User: The target is a bacterial DUF4325 domain-containing protein: MRILIKIKDLAGDFAENKDVAKDLRITKIMPTLADGKEVVLDFSGVSGTTQSFIHALISEPIRQFRDVALEKMHHKNCSDVVKEVIKTVYEYMQESLDSENYEE

The starting design is a 73-residue minibinder: SMLAEEAREKAEIILRAIKNFDISEETRRFVRKKAKASLKIIEENKGNEKLLRKIIKFLRALLFRTFLKSLDN

The predicted pose of the binder on its target:
Amino acid sequence: MRILIKIKDLAGDFAENKDVAKDLRITKIMPTLADGKEVVLDFSGVSGTTQSFIHALISEPIRQFRDVALEKMHHKNCSDVVKEVIKTVYEYMQESLDSENYEE
Amino acid sequence: SMLAEEAREKAEIILRAIKNFDISEETRRFVRKKAKASLKIIEENKGNEKLLRKIIKFLRALLFRTFLKSLDN
């Protein structure tokens, strides 16, 4: 069982509004993953985005759920531009989490 | 042991996740083989902390690299 979030419907064709991203994260993404359910982030019709939007949307899910976020949080219908921004955020988060392991 | 349980959980996450990853069948088969081989090694070496830590690091890298491939394909 899973939730589908159509990013264009909420953030437009250029997804940049951090408040929209934070609201989606808090009200939809985090509760769904906490329930052990899957999230589908559908980027159909989204031609561009920013690192700040993507970071606001997915950074806390990655930090809290780690490997489970890779398994259960899906990114569908991404343009090449959106894919590159998402990959950049994942790579940043992975590096940040690896650094925290030395402190714990 | 807790390390053996952690290692086993990571391998099982990989096996579930790759079912839905947008990757080639060649890549999926390779990753499945590595995860299953890791499970066997974990079961045979539950008390070997040094080996289990190496396996955990390997499995984390395997999942992350495979996930990045799925974003490209």

Where on the target does it sit?

Reply: Its helices 1 and 3 lie against a mostly helical site, where the target's L70 and Y90 offer nonpolar surface among charged residues such as D67, E71, K87 and D98. All structures and outcomes here are computational predictions, not experimental measurements.

User: Take the best design so far as the parent sequence for each variant. What does the binder replacement D72N do?

Reply: D72, on helix 3, forms a salt bridge with the target's K87 while lying near the like-charged E84. The variant ranks worse. Asparagine still rests against K87, but losing the charge pair probably costs more than easing the repulsion gains.

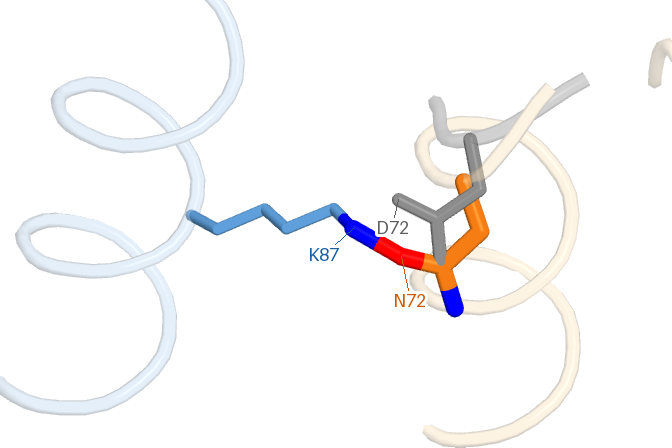
D72N beside the target's K87, with the old side chain in gray, the new one in orange and the target in blue. Throughout, dashed lines are the polar contacts of just the one model drawn; some don't hold up in repeat predictions, and the text doesn't count them.

User: What about R8K+R60H?

Reply: R8 on helix 1 has no lasting target contact, while R60 on helix 3 pairs with the target's D98. The ranking is about the same, so neither replacement is kept. K8 stays free of the target, and H60 hydrogen-bonds to its D67 and Q94 and leans on Q94, perhaps offsetting the lost salt bridge.

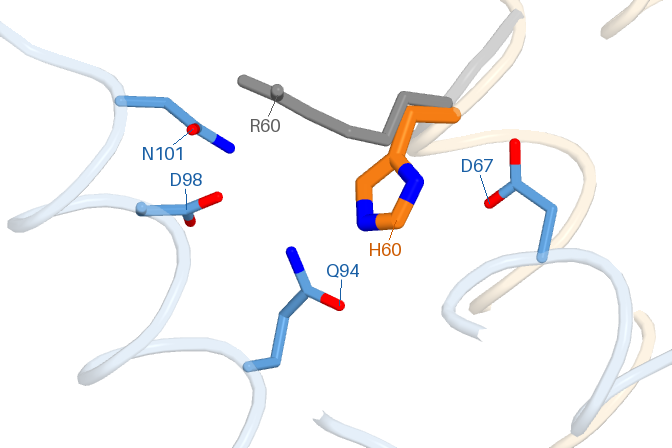
R60H with the target's D67, Q94, D98 and N101.

User: And K10A+F64L?

Reply: K10 on helix 1 makes a salt bridge with the target's D67, and F64 on helix 3 lies against its Y90, E91 and Q94. This variant ranks better and becomes the parent sequence. A10 only grazes D67, and L64 trades Y90 for L70. The binder's R60 now meets the target's R66, despite their like charges, and gains a backbone hydrogen bond with Q94. Leucine may seat the helix better, though either replacement could be responsible.

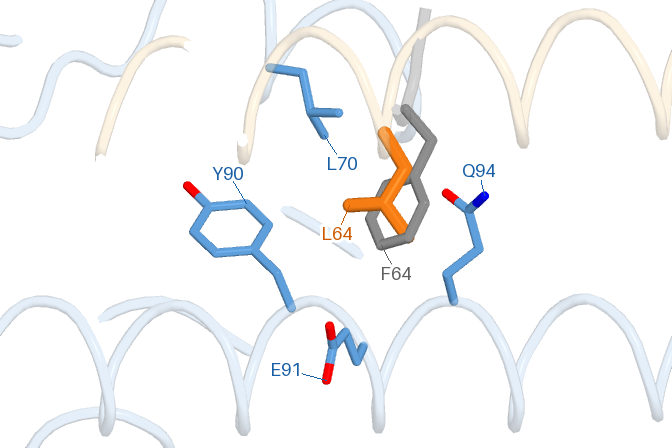
F64L among the target's L70, Y90, E91 and Q94.

User: How does K69I fare?

Reply: K69 sits on helix 3 without a steady partner on the target. The variant ranks better, and K69I is carried forward. Isoleucine has no such partner either, but the binder's D72 gains a backbone hydrogen bond with the target's K83, suggesting an indirect effect on the end of the helix.

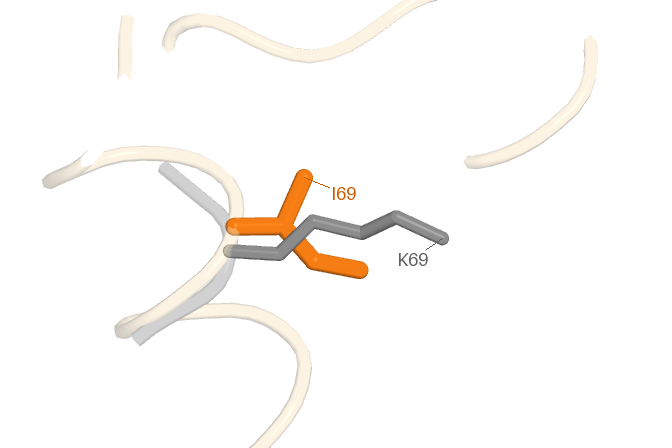
K69I, with no target residue close enough to draw.

User: What happens with L51I+L63G?

Reply: Both are on helix 3, where L51 makes no regular target contact and L63 presses against the target's D67 and L70. The pair ranks far worse, and the complex cannot be modelled reliably. Glycine removes a packing side chain and tends to destabilize helices, making L63G the likelier cause, although it is not tested alone.

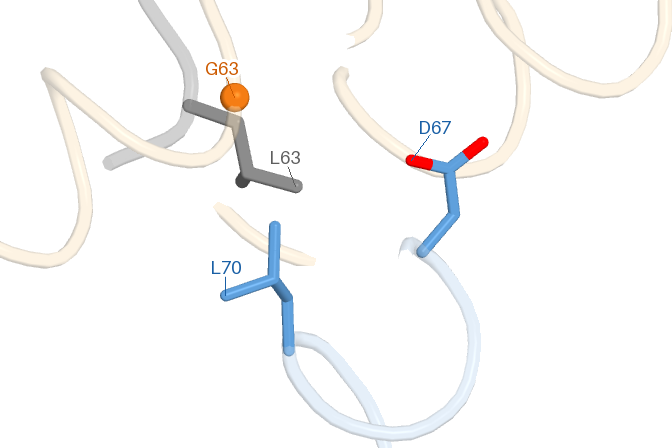
L63G beside the target's D67 and L70.

User: Does N48D change anything?

Reply: N48 is a loop residue with no persistent target contact. The variant ranks about level with the parent sequence and is not kept. Aspartate does not engage the target either.

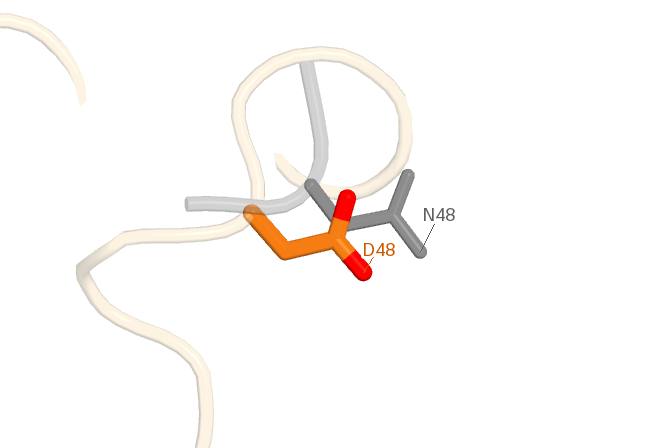
N48D, with no target residue within drawing range.

User: What about combining R60H+D72N?

Reply: In this parent sequence, R60 rests on the target's R66 and has a backbone hydrogen bond with Q94, while D72 has one with K83. The combination ranks far worse. Both new residues merely brush the target, so two attachments along helix 3 appear to loosen together. The hydrogen bonds histidine makes in R8K+R60H are absent, suggesting that they depend on the surrounding sequence.

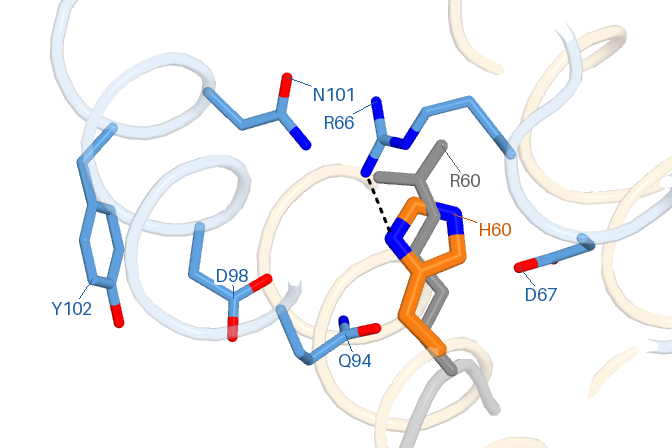
R60H with target residues including R66, D67, Q94 and D98.

User: And F67Y+D72N?

Reply: F67 on helix 3 nestles against the target's L70, H75 and Y90, and D72 has its backbone bond with K83. This ranks far worse. Tyrosine keeps those neighbors and adds hydrogen bonds to H75, Y90 and the backbone of M73, but N72 hardly reaches K83. The binder's L64 and L71 gain packing, while I13 and L68 lose some. New hydrogen bonds may not repay the cost of burying a hydroxyl, though D72N, already unfavorable alone, could explain much of the drop.

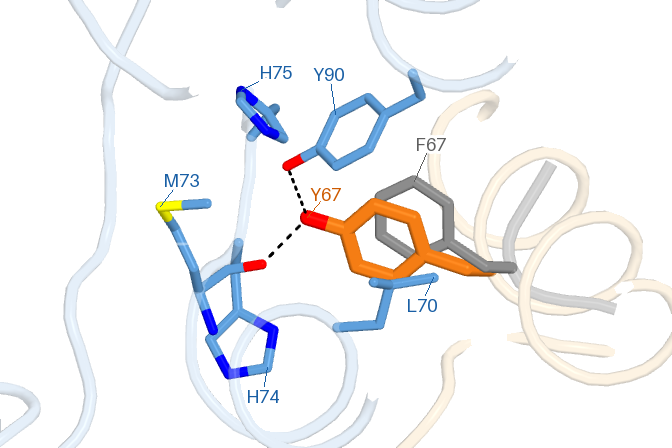
F67Y among the target's L70, M73, H74, H75 and Y90.

User: What does K19E+N48D do?

Reply: Neither K19 on helix 1 nor N48 in the loop holds on to the target. The variant ranks better, and both replacements enter the parent sequence. The new residues also lack steady target partners, so contacts do not explain the gain. Since N48D alone makes little difference, K19E seems to matter, either by itself or together with it.

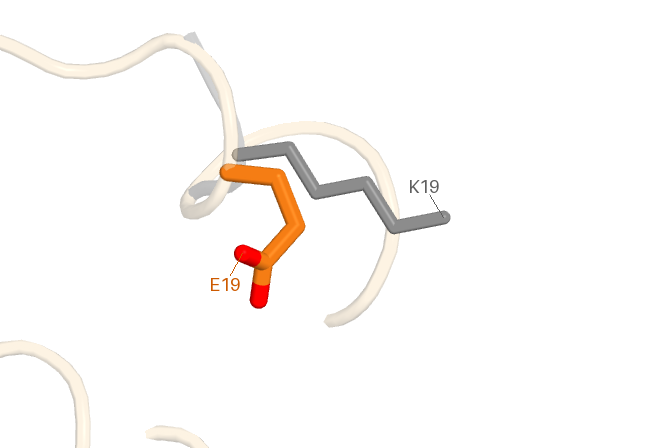
K19E, with no target residue near enough to show.

User: How about A17R+L71F?

Reply: A17 on helix 1 sits against the target's E71, and L71 on helix 3 now touches its I86. The result ranks far worse, with no dependable placement of the binder. Both replacements add bulk at the interface, so crowding is plausible at either position.

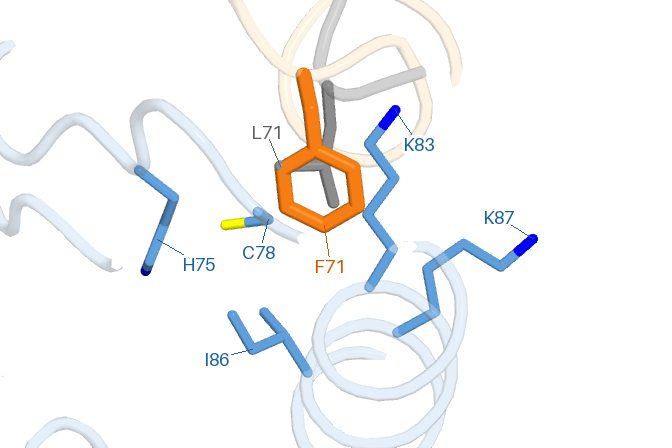
L71F with the target's H75, C78, K83, I86 and K87.

User: What comes of R16K+R60S?

Reply: R16 on helix 1 lies along the target's E71 and forms a salt bridge with it, while R60 contacts R66 and Q94. Together the replacements rank far worse. Lysine keeps the charge but scarcely reaches E71, and serine exchanges the old contacts for a hydrogen bond to the target's D67. Arginine's reach may matter at both positions.

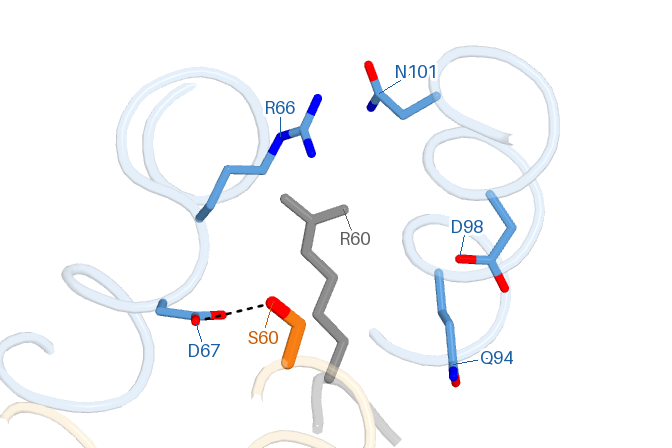
R60S with the target's R66, D67, Q94, D98 and N101.

User: And I13R+L64F?

Reply: I13 on helix 1 touches the target's D67 and E71, and L64 touches L70, E91 and Q94. This variant ranks worse. R13 adds contact with the target's V68 and a salt bridge with E71, and F64 regains Y90. However, the binder's R60 gives up its R66 packing and Q94 bond to pair with D67, and its L68 leaves K87. The larger side chains may shift the binder into a poorer fit.

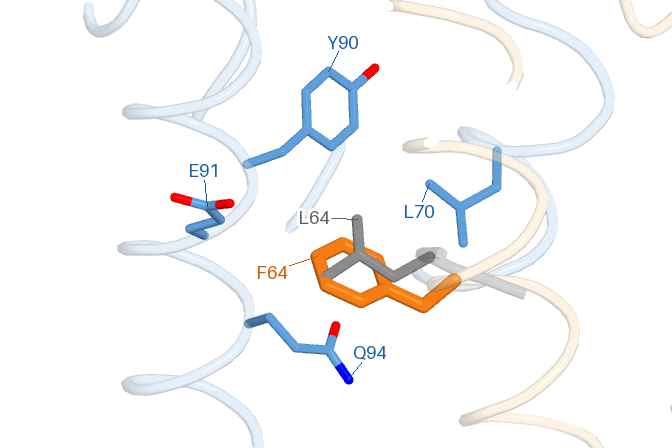
L64F among the target's L70, Y90, E91 and Q94.

User: What is the effect of R60E+L68D?

Reply: R60 meets the target's R66 and Q94, and L68, further along helix 3, lies against K87 and E91. The variant ranks far worse and yields no trustworthy model of the complex. Although R66 and K87 are positive, the target's nearby D67, E91 and D98 could repel the new acids. Aspartate also sacrifices leucine's nonpolar surface and suits a helix less well.

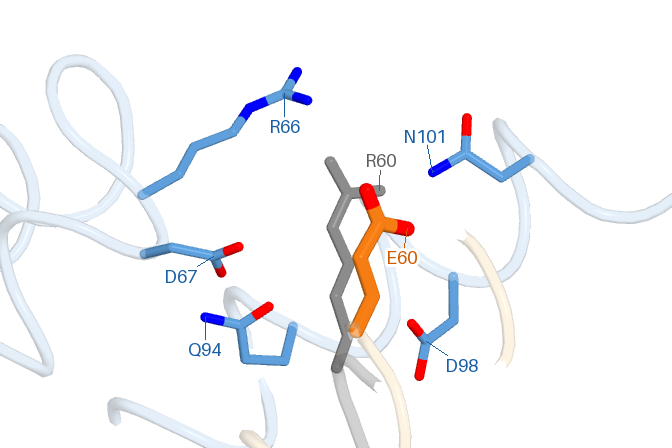
R60E with the target's R66, D67, Q94, D98 and N101.

User: How does T27E+F67H compare?

Reply: T27 on helix 2 has no stable target contact, whereas F67 sits against the target's L70, H75 and Y90. It ranks worse than the parent sequence. E27 remains unengaged, and H67 keeps L70 and Y90, hydrogen-bonding to the L70 backbone but losing H75. Contacts gained by the binder's F21, R60 and L64 do not rescue it. As with tyrosine, a more polar ring may suit this patch poorly.

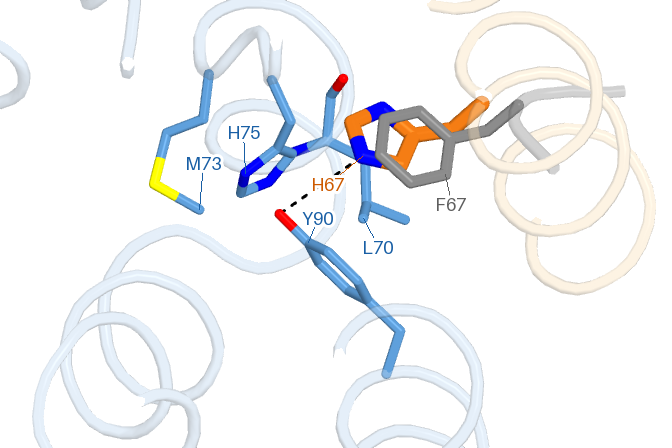
F67H among the target's L70, M73, H75 and Y90.

User: What about L64R+L71I?

Reply: L64 contacts the target's L70, E91 and Q94, and L71 contacts I86. This pair ranks far worse. R64 leaves L70 to lie along the target's Y90, Q94 and L97, pairing with D98 but approaching the positive R66. I71 moves to H75 and K87. The binder's tail gains contacts while R60 and L68 lose some, so helix 3 probably sits less favorably despite the new salt bridge.

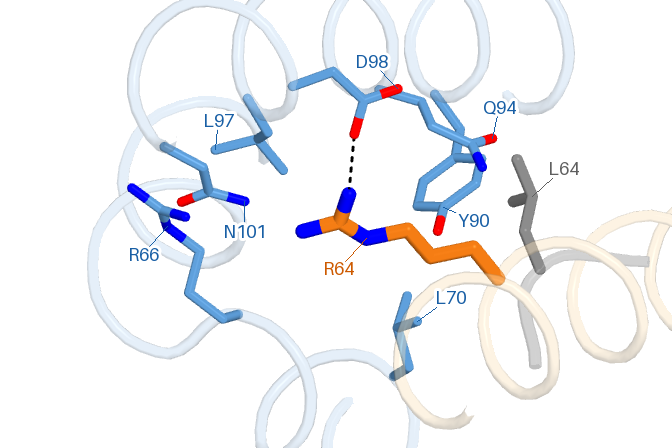
L64R with target residues including R66, L70, Y90, Q94, L97 and D98.

User: What happens with R53H?

Reply: R53 on helix 3 has no consistent target partner. The ranking is essentially unchanged, and the parent sequence stays. Histidine picks up the target's Y102, a peripheral contact that seems to add little.

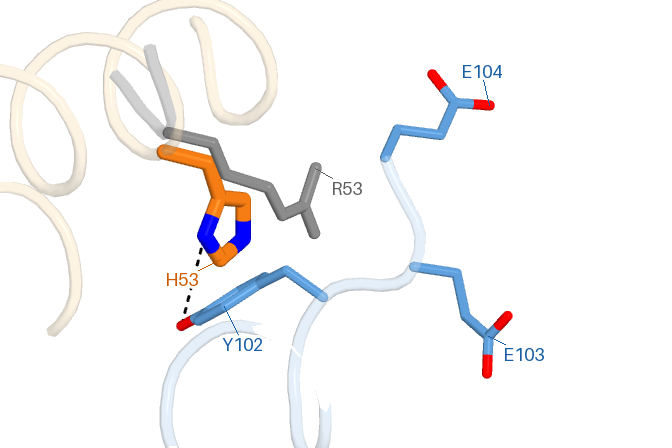
R53H near the target's Y102, E103 and E104.

User: And R53N+A61V?

Reply: R53 is largely free of the target, and A61, also on helix 3, just grazes its Q94. The variant ranks far worse. Neither new residue makes a lasting target contact, and the binder's R60 loses its backbone bond with Q94. Valine branches close to the backbone and may disturb the helix, but asparagine, also a poor helix former, could contribute.

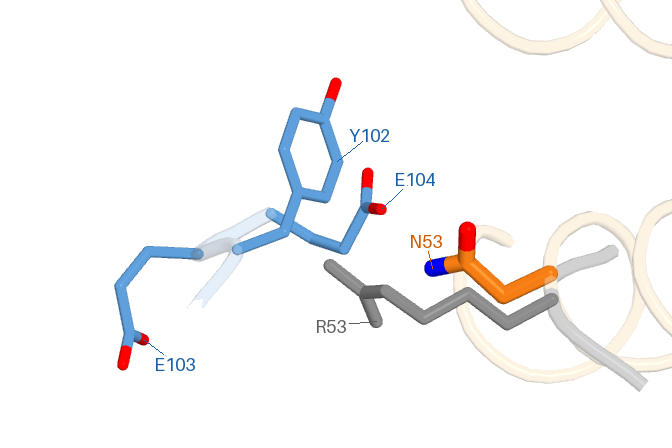
R53N near the target's Y102, E103 and E104.

User: What does A61L do?

Reply: It replaces the alanine that skims the target's Q94, and it ranks worse. Leucine touches Q94 just as lightly, so the contacts offer no clear reason. Together with the valine variant, this hints that a small side chain fits best here.

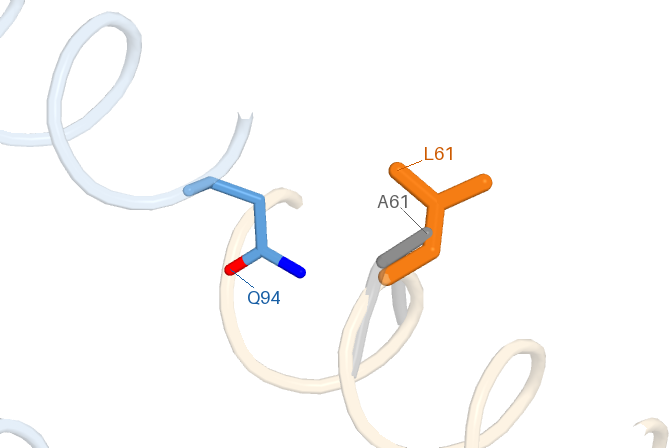
A61L beside the target's Q94.

User: Which design is best overall?

Reply: The one carrying K10A+K19E+N48D+F64L+K69I ranks far better than the start, and its interface is predicted with confidence.

Its sequence is: SMLAEEAREAAEIILRAIENFDISEETRRFVRKKAKASLKIIEENKGDEKLLRKIIKFLRALLLRTFLISLDN

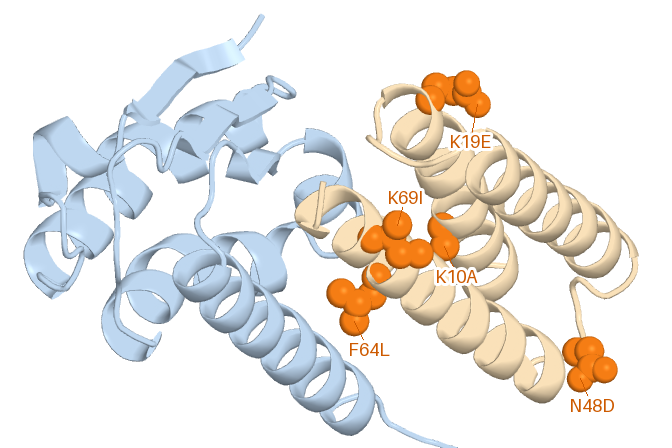
The whole final complex, with the target in pale blue, the binder in pale orange and the side chains that differ from the start as orange spheres.

User: So what does this target want from a binder?

Reply: The predictions favor a nonpolar face on helix 3. The binder's L63, L64 and F67 gather around the target's L70, with F67 also reaching H75 and Y90, while L68 and L71 cover the target's K87, E91 and I86. Flanking that face, they favor arginine at binder position 60, by the target's R66 and Q94, and aspartate at 72, by K83. On helix 1, nonpolar I13, small A17 and the long, positive R16 surround the target's E71.

Most of these preferences are inferred from paired replacements. Single replacements support aspartate over asparagine at 72, alanine over leucine at 61 and isoleucine over lysine at 69, so positions with little or no target contact also deserve attention. The predictions argue against glycine, charges or polar rings in the nonpolar face, and against extra bulk at 13, 17, 61 or 71. They favor preserving that packing over adding hydrogen bonds or salt bridges at its expense.